# Reworking an antibody interface on a HicA family toxin

The target is the type II toxin-antitoxin system HicA family toxin from Parcubacteria group.

Target sequence: MSRLKNWSFKDLENFLRDYKFNLGHIEGSHYFFNGRVNGIDRVVQVIYSKKEKGGQSDKTMKFAVKHSGIPKEYFMEWKASRSVHNEIID

Starting antibody, with residues numbered sequentially along each chain: VH: EVQLVESGPGLVQPSQSLSITCTVSGFEFKYSEIHWVRQSPGKGLEWLGVIRALDRTIYNAAFISRLSITKDNSKSQVFFKMNSLQPNDTAVYYCDRKSYGENGVAYWGQGTLVTVSA VL: DVLMTQSPLSLPVSLGDQASISCRSSQTLLHSNGKSYLEWYLQKPGQSPKLLIYKASNRAYGVPDRFSGSGSGTDFTLKISRVEAEDLGVYYCFQSLHRQNTFGGGTKLEIK

Every structure and every effect described here comes from a computer model, not from a laboratory measurement.

## 1. Heavy-chain Y31W

Problem: Tyr31 sits in CDR-H1 of the heavy chain, where its ring lies against Glu73, Met76 and Glu77 on a target helix. Y31W exchanges one aromatic side chain for a larger one. Does the extra surface suit this helix?

Solution: The change is predicted to weaken binding, so the baseline keeps Tyr31. The model does not settle on a reliable placement for this variant, so no new contacts can be read. A likely reason is size: the bulkier Trp may not fit where Tyr does.

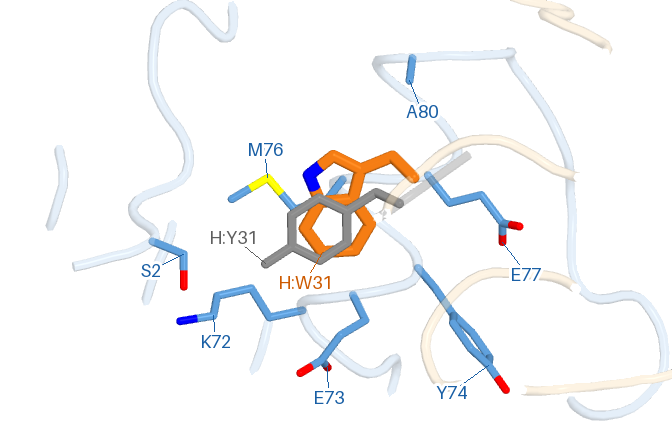
Heavy-chain Y31W, laid onto the earlier design's pose, near target Glu73, Met76 and Glu77, with the old side chain in gray, the new one in orange and target residues in blue. Each close-up shows one of several predicted models, with close polar atoms joined by dashes; the discussion ignores those that don't recur across predictions.

## 2. Heavy-chain A53V

Problem: Ala53, in CDR-H2 of the heavy chain, rests on target Glu73, Tyr74 and Glu77, and its backbone hydrogen-bonds to Glu77. A53V adds a little nonpolar bulk without adding charge. Is there room for it, and does it help?

Solution: A53V is predicted to be advantageous, and Val53 joins the baseline. It keeps all three neighbors and the backbone hydrogen bond. Elsewhere, heavy-chain Tyr31 loses its contact with Glu73, and heavy-chain Leu54 loses its contact with Pro71. The gain probably reflects the larger nonpolar surface of Val at a spot that can hold it.

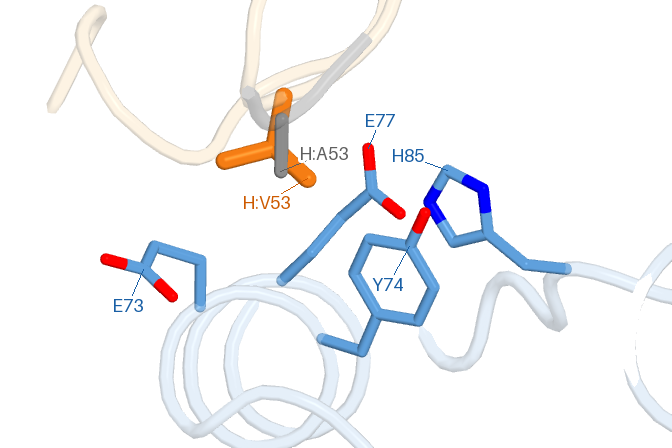
Heavy-chain A53V beside target Glu73, Tyr74 and Glu77.

## 3. Heavy-chain Y31E

Problem: In the current baseline, heavy-chain Tyr31 touches mainly target Met76, with Glu73 and Glu77 close by. Y31E replaces the aromatic ring with a shorter, negatively charged side chain. Can an acid work at this position?

Solution: Affinity is expected to be strongly reduced, and Tyr31 stays. The model offers no dependable arrangement for the variant. The inferred cause is charge: a Glu here would face a patch of the target that already carries two acids, and it gives up the ring that meets Met76.

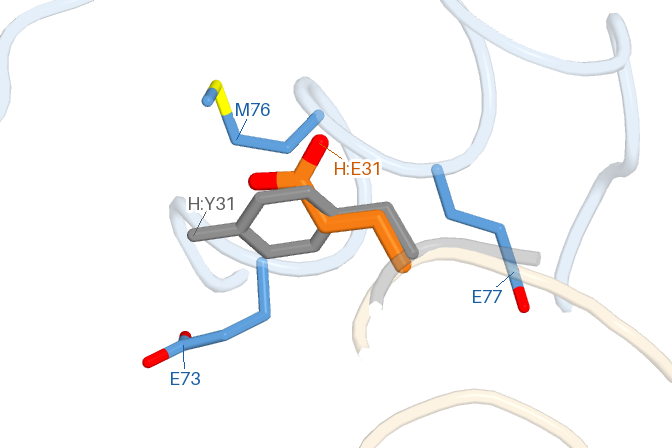
Heavy-chain Y31E, laid onto the earlier design's pose, near target Glu73, Met76 and Glu77.

## 4. Heavy-chain Y100K

Problem: Tyr100, in CDR-H3 of the heavy chain, makes only light contact with target Ser81 and Arg82. Y100K swaps the ring for a flexible, positively charged chain. Does a base belong here?

Solution: This variant is predicted to bind less well than the baseline, which therefore keeps Tyr100. Lys100 retains a slight contact with Ser81 but no longer reaches Arg82. Placing a positive charge near the positively charged Arg82 is a plausible source of the penalty.

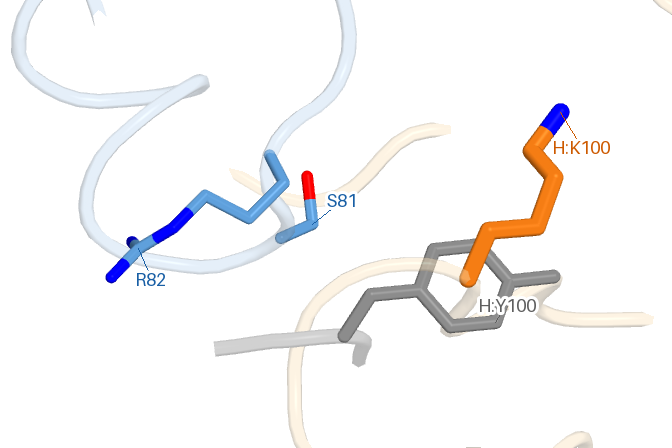
Heavy-chain Y100K near target Ser81 and Arg82.

## 5. Heavy-chain G101S

Problem: Next along CDR-H3, heavy-chain Gly101 just grazes target Arg82. G101S adds a small polar side chain. Can the loop accept it, and does it gain anything?

Solution: The change is predicted to be tolerated, with binding about level with the baseline, and Gly101 is kept. Ser101 lightly meets Lys79, Ala80 and Arg82. At the same time, heavy-chain Glu33 is no longer close to Glu77, a pairing of like charges, while heavy-chain Arg56 loses His85 and light-chain His31 loses Asp18. These shifts may roughly cancel, though the contacts alone do not prove it.

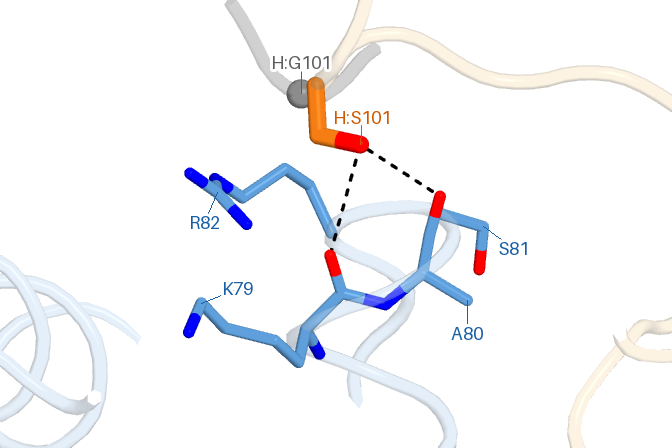
Heavy-chain G101S near target Lys79, Ala80, Ser81 and Arg82.

## 6. Heavy-chain Y100F

Problem: Heavy-chain Tyr100 still has only its light contact with target Ser81 and Arg82. Y100F keeps the aromatic ring and removes the hydroxyl. Does this position need that polar group?

Solution: Y100F is predicted to strengthen binding, so Phe100 enters the baseline. The modelled contact is now a hydrogen bond between the backbones of Phe100 and target Ser81. Since the side chain does not make that bond, its role is indirect at most. One reading is that a purely nonpolar ring suits this spot better than one carrying a hydroxyl.

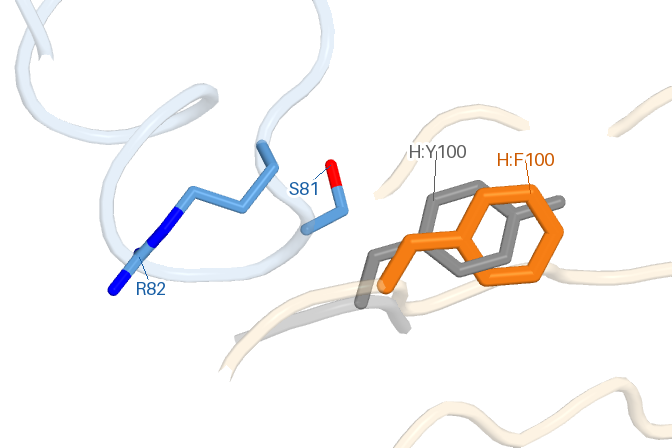
Heavy-chain Y100F near target Ser81 and Arg82.

## 7. Heavy-chain L54R

Problem: Leu54, in CDR-H2 of the heavy chain, lies against target Glu73. L54R replaces a nonpolar side chain with a long, positively charged one, which on paper could pair with that acid. Does charge matching pay off?

Solution: The change is predicted to be severely damaging, and Leu54 remains. No trustworthy pose emerges, so a salt bridge with Glu73 cannot be claimed. The loss of a compact nonpolar side chain probably costs more than the opposite charge could return.

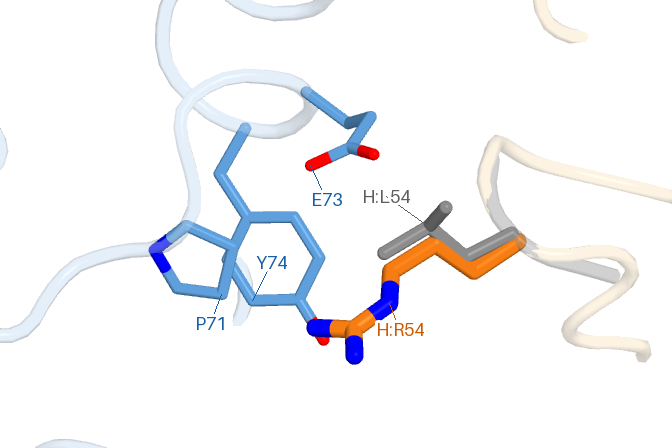
Heavy-chain L54R near target Pro71, Glu73 and Tyr74.

## 8. Heavy-chain V53Y

Problem: Heavy-chain Val53, now part of the baseline, touches target Glu73, Tyr74 and Glu77, and its backbone hydrogen-bonds to Glu77. V53Y introduces a large aromatic ring. How much more bulk can this position take?

Solution: The modelled answer is a large loss: V53Y is expected to reduce affinity sharply, and Val53 stays. The variant has no placement the model is sure of. Tyr is much larger than Val, and crowding against the helix is the simplest explanation.

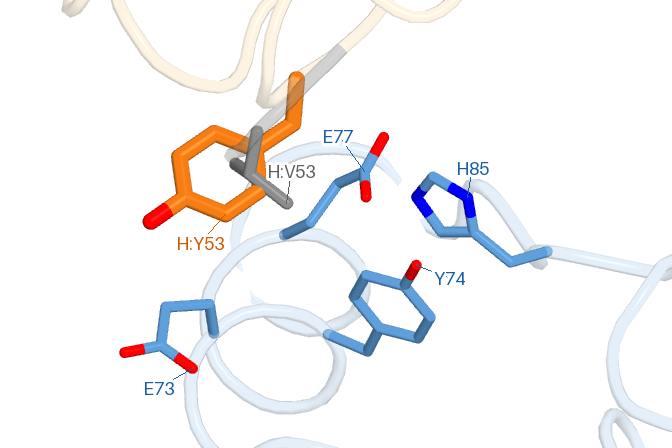
Heavy-chain V53Y near target Glu73, Tyr74, Glu77 and His85.

## 9. Heavy-chain F100I

Problem: Heavy-chain Phe100 shares a backbone-to-backbone hydrogen bond with target Ser81. F100I keeps the side chain nonpolar but removes the aromatic ring. Is greasiness enough?

Solution: It appears not to be, since F100I is predicted to weaken binding and the baseline retains Phe100. Ile100 only skims Ala80 and Ser81, and the backbone hydrogen bond is gone. Heavy-chain Arg56 also loses His85, and heavy-chain Ser99 loses its hydrogen bond to the backbone of Ala80. The flat aromatic ring may help hold this loop in a favorable position.

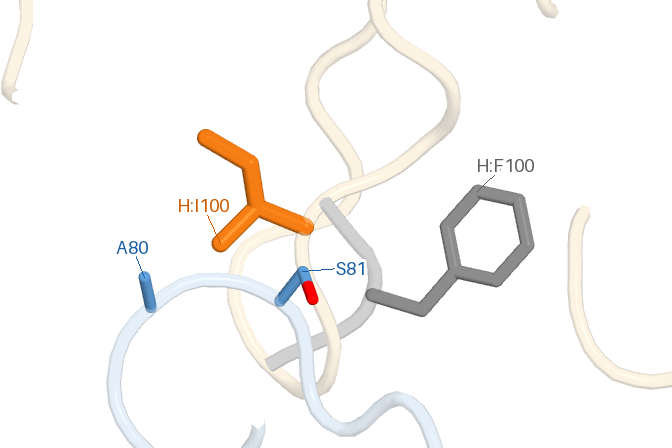
Heavy-chain F100I near target Ala80 and Ser81.

## 10. Heavy-chain L54N

Problem: Heavy-chain Leu54 still rests on target Glu73. L54N brings in a side chain of similar size that is polar but uncharged. Is polarity without charge acceptable here?

Solution: Binding is predicted to weaken greatly, so Leu54 is retained. Again the model finds no arrangement it can support with confidence. Because Asn is close to Leu in size, the likely problem is the loss of nonpolar character.

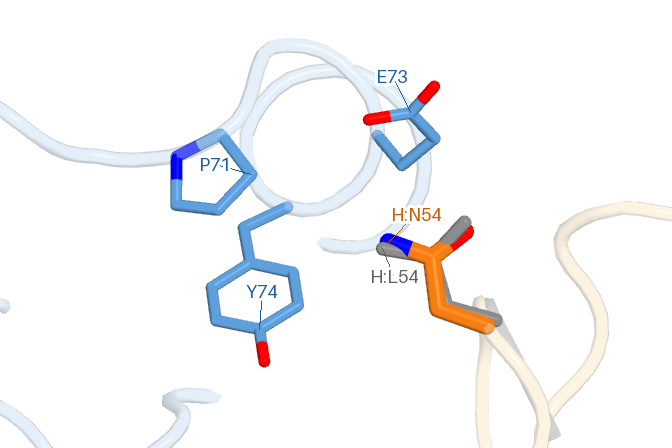
Heavy-chain L54N near target Pro71, Glu73 and Tyr74.

## 11. Heavy-chain S99Q

Problem: In CDR-H3, the side chain of heavy-chain Ser99 hydrogen-bonds to the backbone of target Ala80 and also touches Ser81. S99Q offers a longer polar side chain. Can it do the same job?

Solution: S99Q is predicted to be tolerated, with no clear difference from the baseline, which keeps Ser99. Gln99 makes only slight contact with Ala80 and Ser81, without the hydrogen bond. Light-chain Arg99 also loses its salt bridge with target Glu87. The contacts do not explain why these losses carry so little predicted cost.

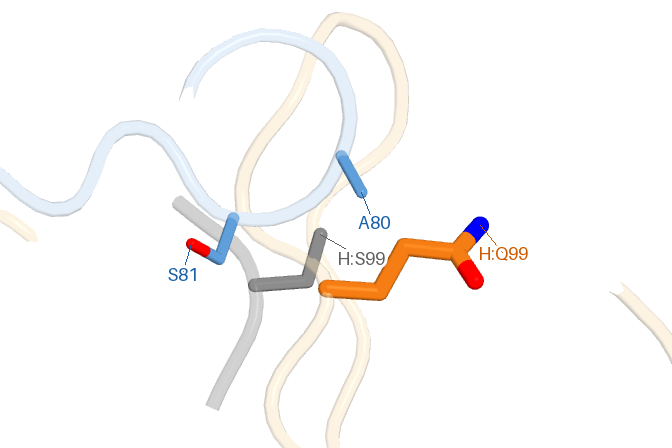
Heavy-chain S99Q near target Ala80 and Ser81.

## 12. Heavy-chain V53E

Problem: Heavy-chain Val53 sits among target Glu73, Tyr74 and Glu77, with its backbone hydrogen-bonded to Glu77. V53E puts a negative charge in that setting. Can the position bear it?

Solution: The change is predicted to be highly damaging, and Val53 stays in place. The model gives no firm pose to inspect. Repulsion between the new acid and the target's Glu73 and Glu77 is a reasonable inference, with the longer side chain a possible added burden.

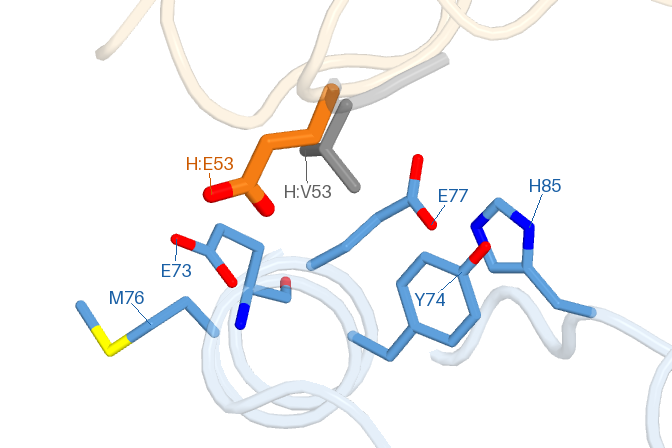
Heavy-chain V53E, laid onto the earlier design's pose, near target Glu73, Tyr74, Met76, Glu77 and His85.

## 13. Light-chain R99K

Problem: Arg99, in CDR-L3 of the light chain, forms a salt bridge with target Glu87. R99K preserves the positive charge on a different side chain. Does the pairing survive, and does it matter?

Solution: Affinity is expected to be essentially unchanged, and the baseline keeps Arg99. Lys99 has no lasting contact with the target, so the salt bridge disappears from the model. That suggests this charge pair contributes little to predicted binding.

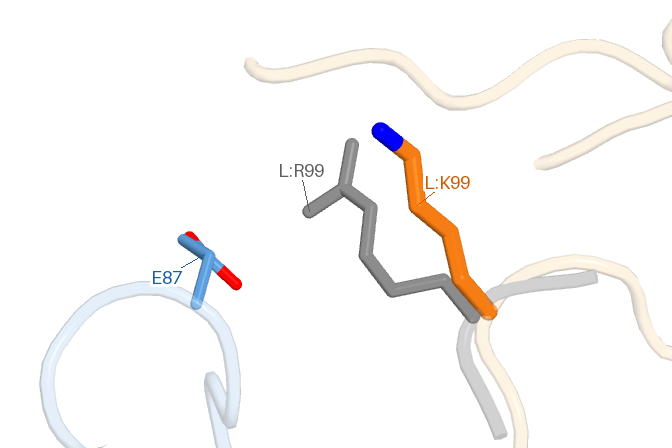
Light-chain R99K near target Glu87.

## 14. Heavy-chain E33R

Problem: Glu33, in CDR-H1 of the heavy chain, hydrogen-bonds to target Ser83 but also lies close to Glu77, which has the same negative charge. E33R reverses the charge. Is Ser83 or Glu77 the better partner to serve?

Solution: E33R is predicted to enhance affinity, and Arg33 becomes part of the baseline. It forms a salt bridge with Glu77, while heavy-chain Arg52 loses its hydrogen bond to the backbone of target Val84. Turning a like-charge clash into an attraction is the likely benefit.

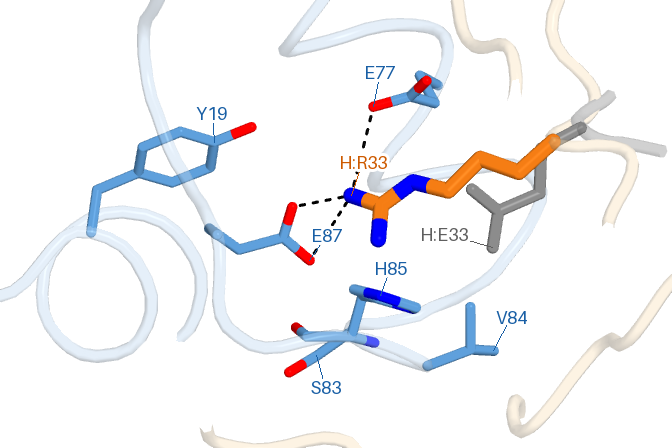
Heavy-chain E33R near target Glu77, Ser83, Val84 and Glu87.

## 15. Heavy-chain V53I

Problem: Heavy-chain Val53 keeps its contacts with target Glu73, Tyr74 and Glu77, plus the backbone hydrogen bond to Glu77. V53I is a modest change, adding one carbon to a nonpolar side chain. Is there space for it?

Solution: The variant is predicted to bind less well, so Val53 remains. Ile53 preserves every one of those contacts, and light-chain Lys35 even gains a salt bridge with target Asp18. The contact pattern therefore does not account for the loss; a slightly too large side chain is one possibility.

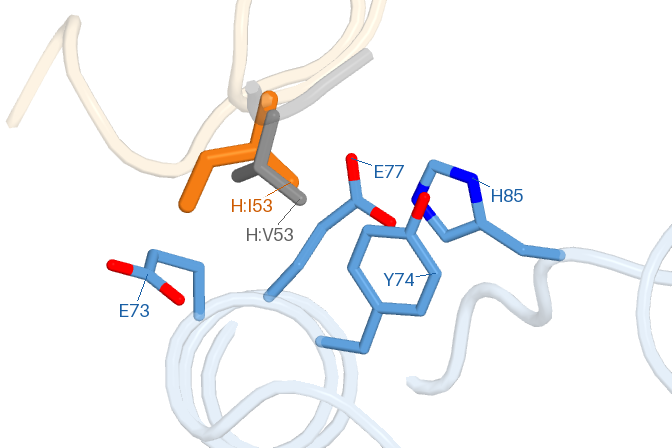
Heavy-chain V53I near target Glu73, Tyr74, Glu77 and His85.

## 16. Light-chain K55Y

Problem: Lys55, in CDR-L2 of the light chain, lightly brushes target Arg82. K55Y removes a positive charge near that base and supplies an aromatic ring. Does this improve the edge of the interface?

Solution: K55Y is predicted to be tolerated, leaving binding about where it was, and the baseline keeps Lys55. Tyr55 has the same slight contact with Arg82, and light-chain Lys35 gains a salt bridge with target Asp18. With so little contact before or after, this position probably has limited influence.

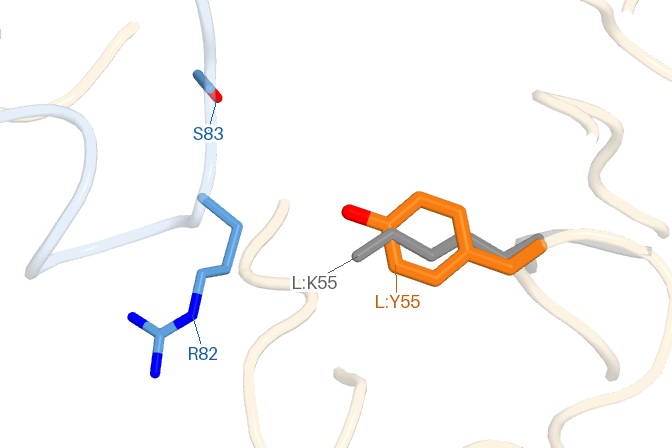
Light-chain K55Y near target Arg82 and Ser83.

## The final design

The overall best design carries three heavy-chain changes: A53V, Y100F and E33R. Together they are predicted to strengthen binding greatly relative to the starting antibody, in a modelled interface of moderate confidence.

Final antibody: VH: EVQLVESGPGLVQPSQSLSITCTVSGFEFKYSRIHWVRQSPGKGLEWLGVIRVLDRTIYNAAFISRLSITKDNSKSQVFFKMNSLQPNDTAVYYCDRKSFGENGVAYWGQGTLVTVSA VL: DVLMTQSPLSLPVSLGDQASISCRSSQTLLHSNGKSYLEWYLQKPGQSPKLLIYKASNRAYGVPDRFSGSGSGTDFTLKISRVEAEDLGVYYCFQSLHRQNTFGGGTKLEIK

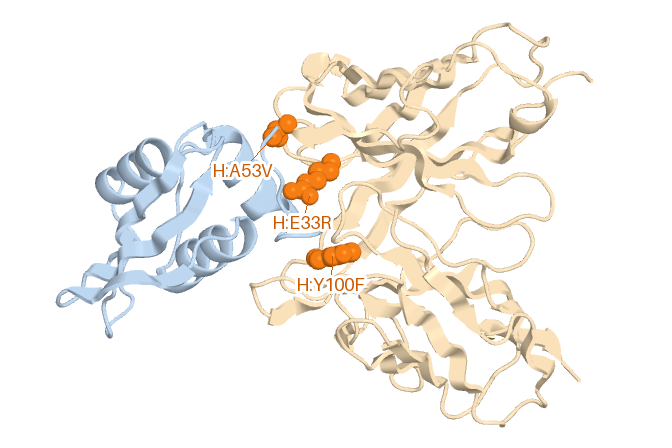
The whole final complex, with the target in pale blue, the antibody in pale orange and the side chains that differ from the start as orange spheres.

## What this target wants from a binder

The predictions favor a heavy chain that fits closely against the helix containing Glu73, Tyr74, Met76 and Glu77. Position 53 wants a small, branched nonpolar side chain: Val is favored over both Ala and Ile, while Tyr and Glu are strongly disfavored. Position 54 wants Leu; neither Arg nor Asn replaces it, even though Arg has the opposite charge to nearby Glu73. Position 31 favors Tyr over the larger Trp and, by a wider margin, over the acidic Glu.

At position 33, Arg is favored over Glu, consistent with a salt bridge to target Glu77. Only one replacement was modelled there, so relief from repulsion cannot be separated from the new attraction.

Near target Ser81 and Arg82, heavy-chain position 100 favors an aromatic, nonpolar side chain. Phe is preferred to Tyr, and Lys and Ile each fall short of the aromatic residue they replace.

Other positions look more forgiving. Heavy-chain 99 and 101 and light-chain 55 and 99 each accept the single change modelled, with little predicted effect. In the final model, light-chain His31 and Asn33 also contact target Asp18, but neither was varied, so their importance remains open.

The main things to avoid are acids facing Glu73 and Glu77, excess bulk at heavy-chain positions 31 and 53, and polar replacements for Leu54. A visible contact is not a guarantee either: some salt bridges and hydrogen bonds vanish from the model at almost no predicted cost.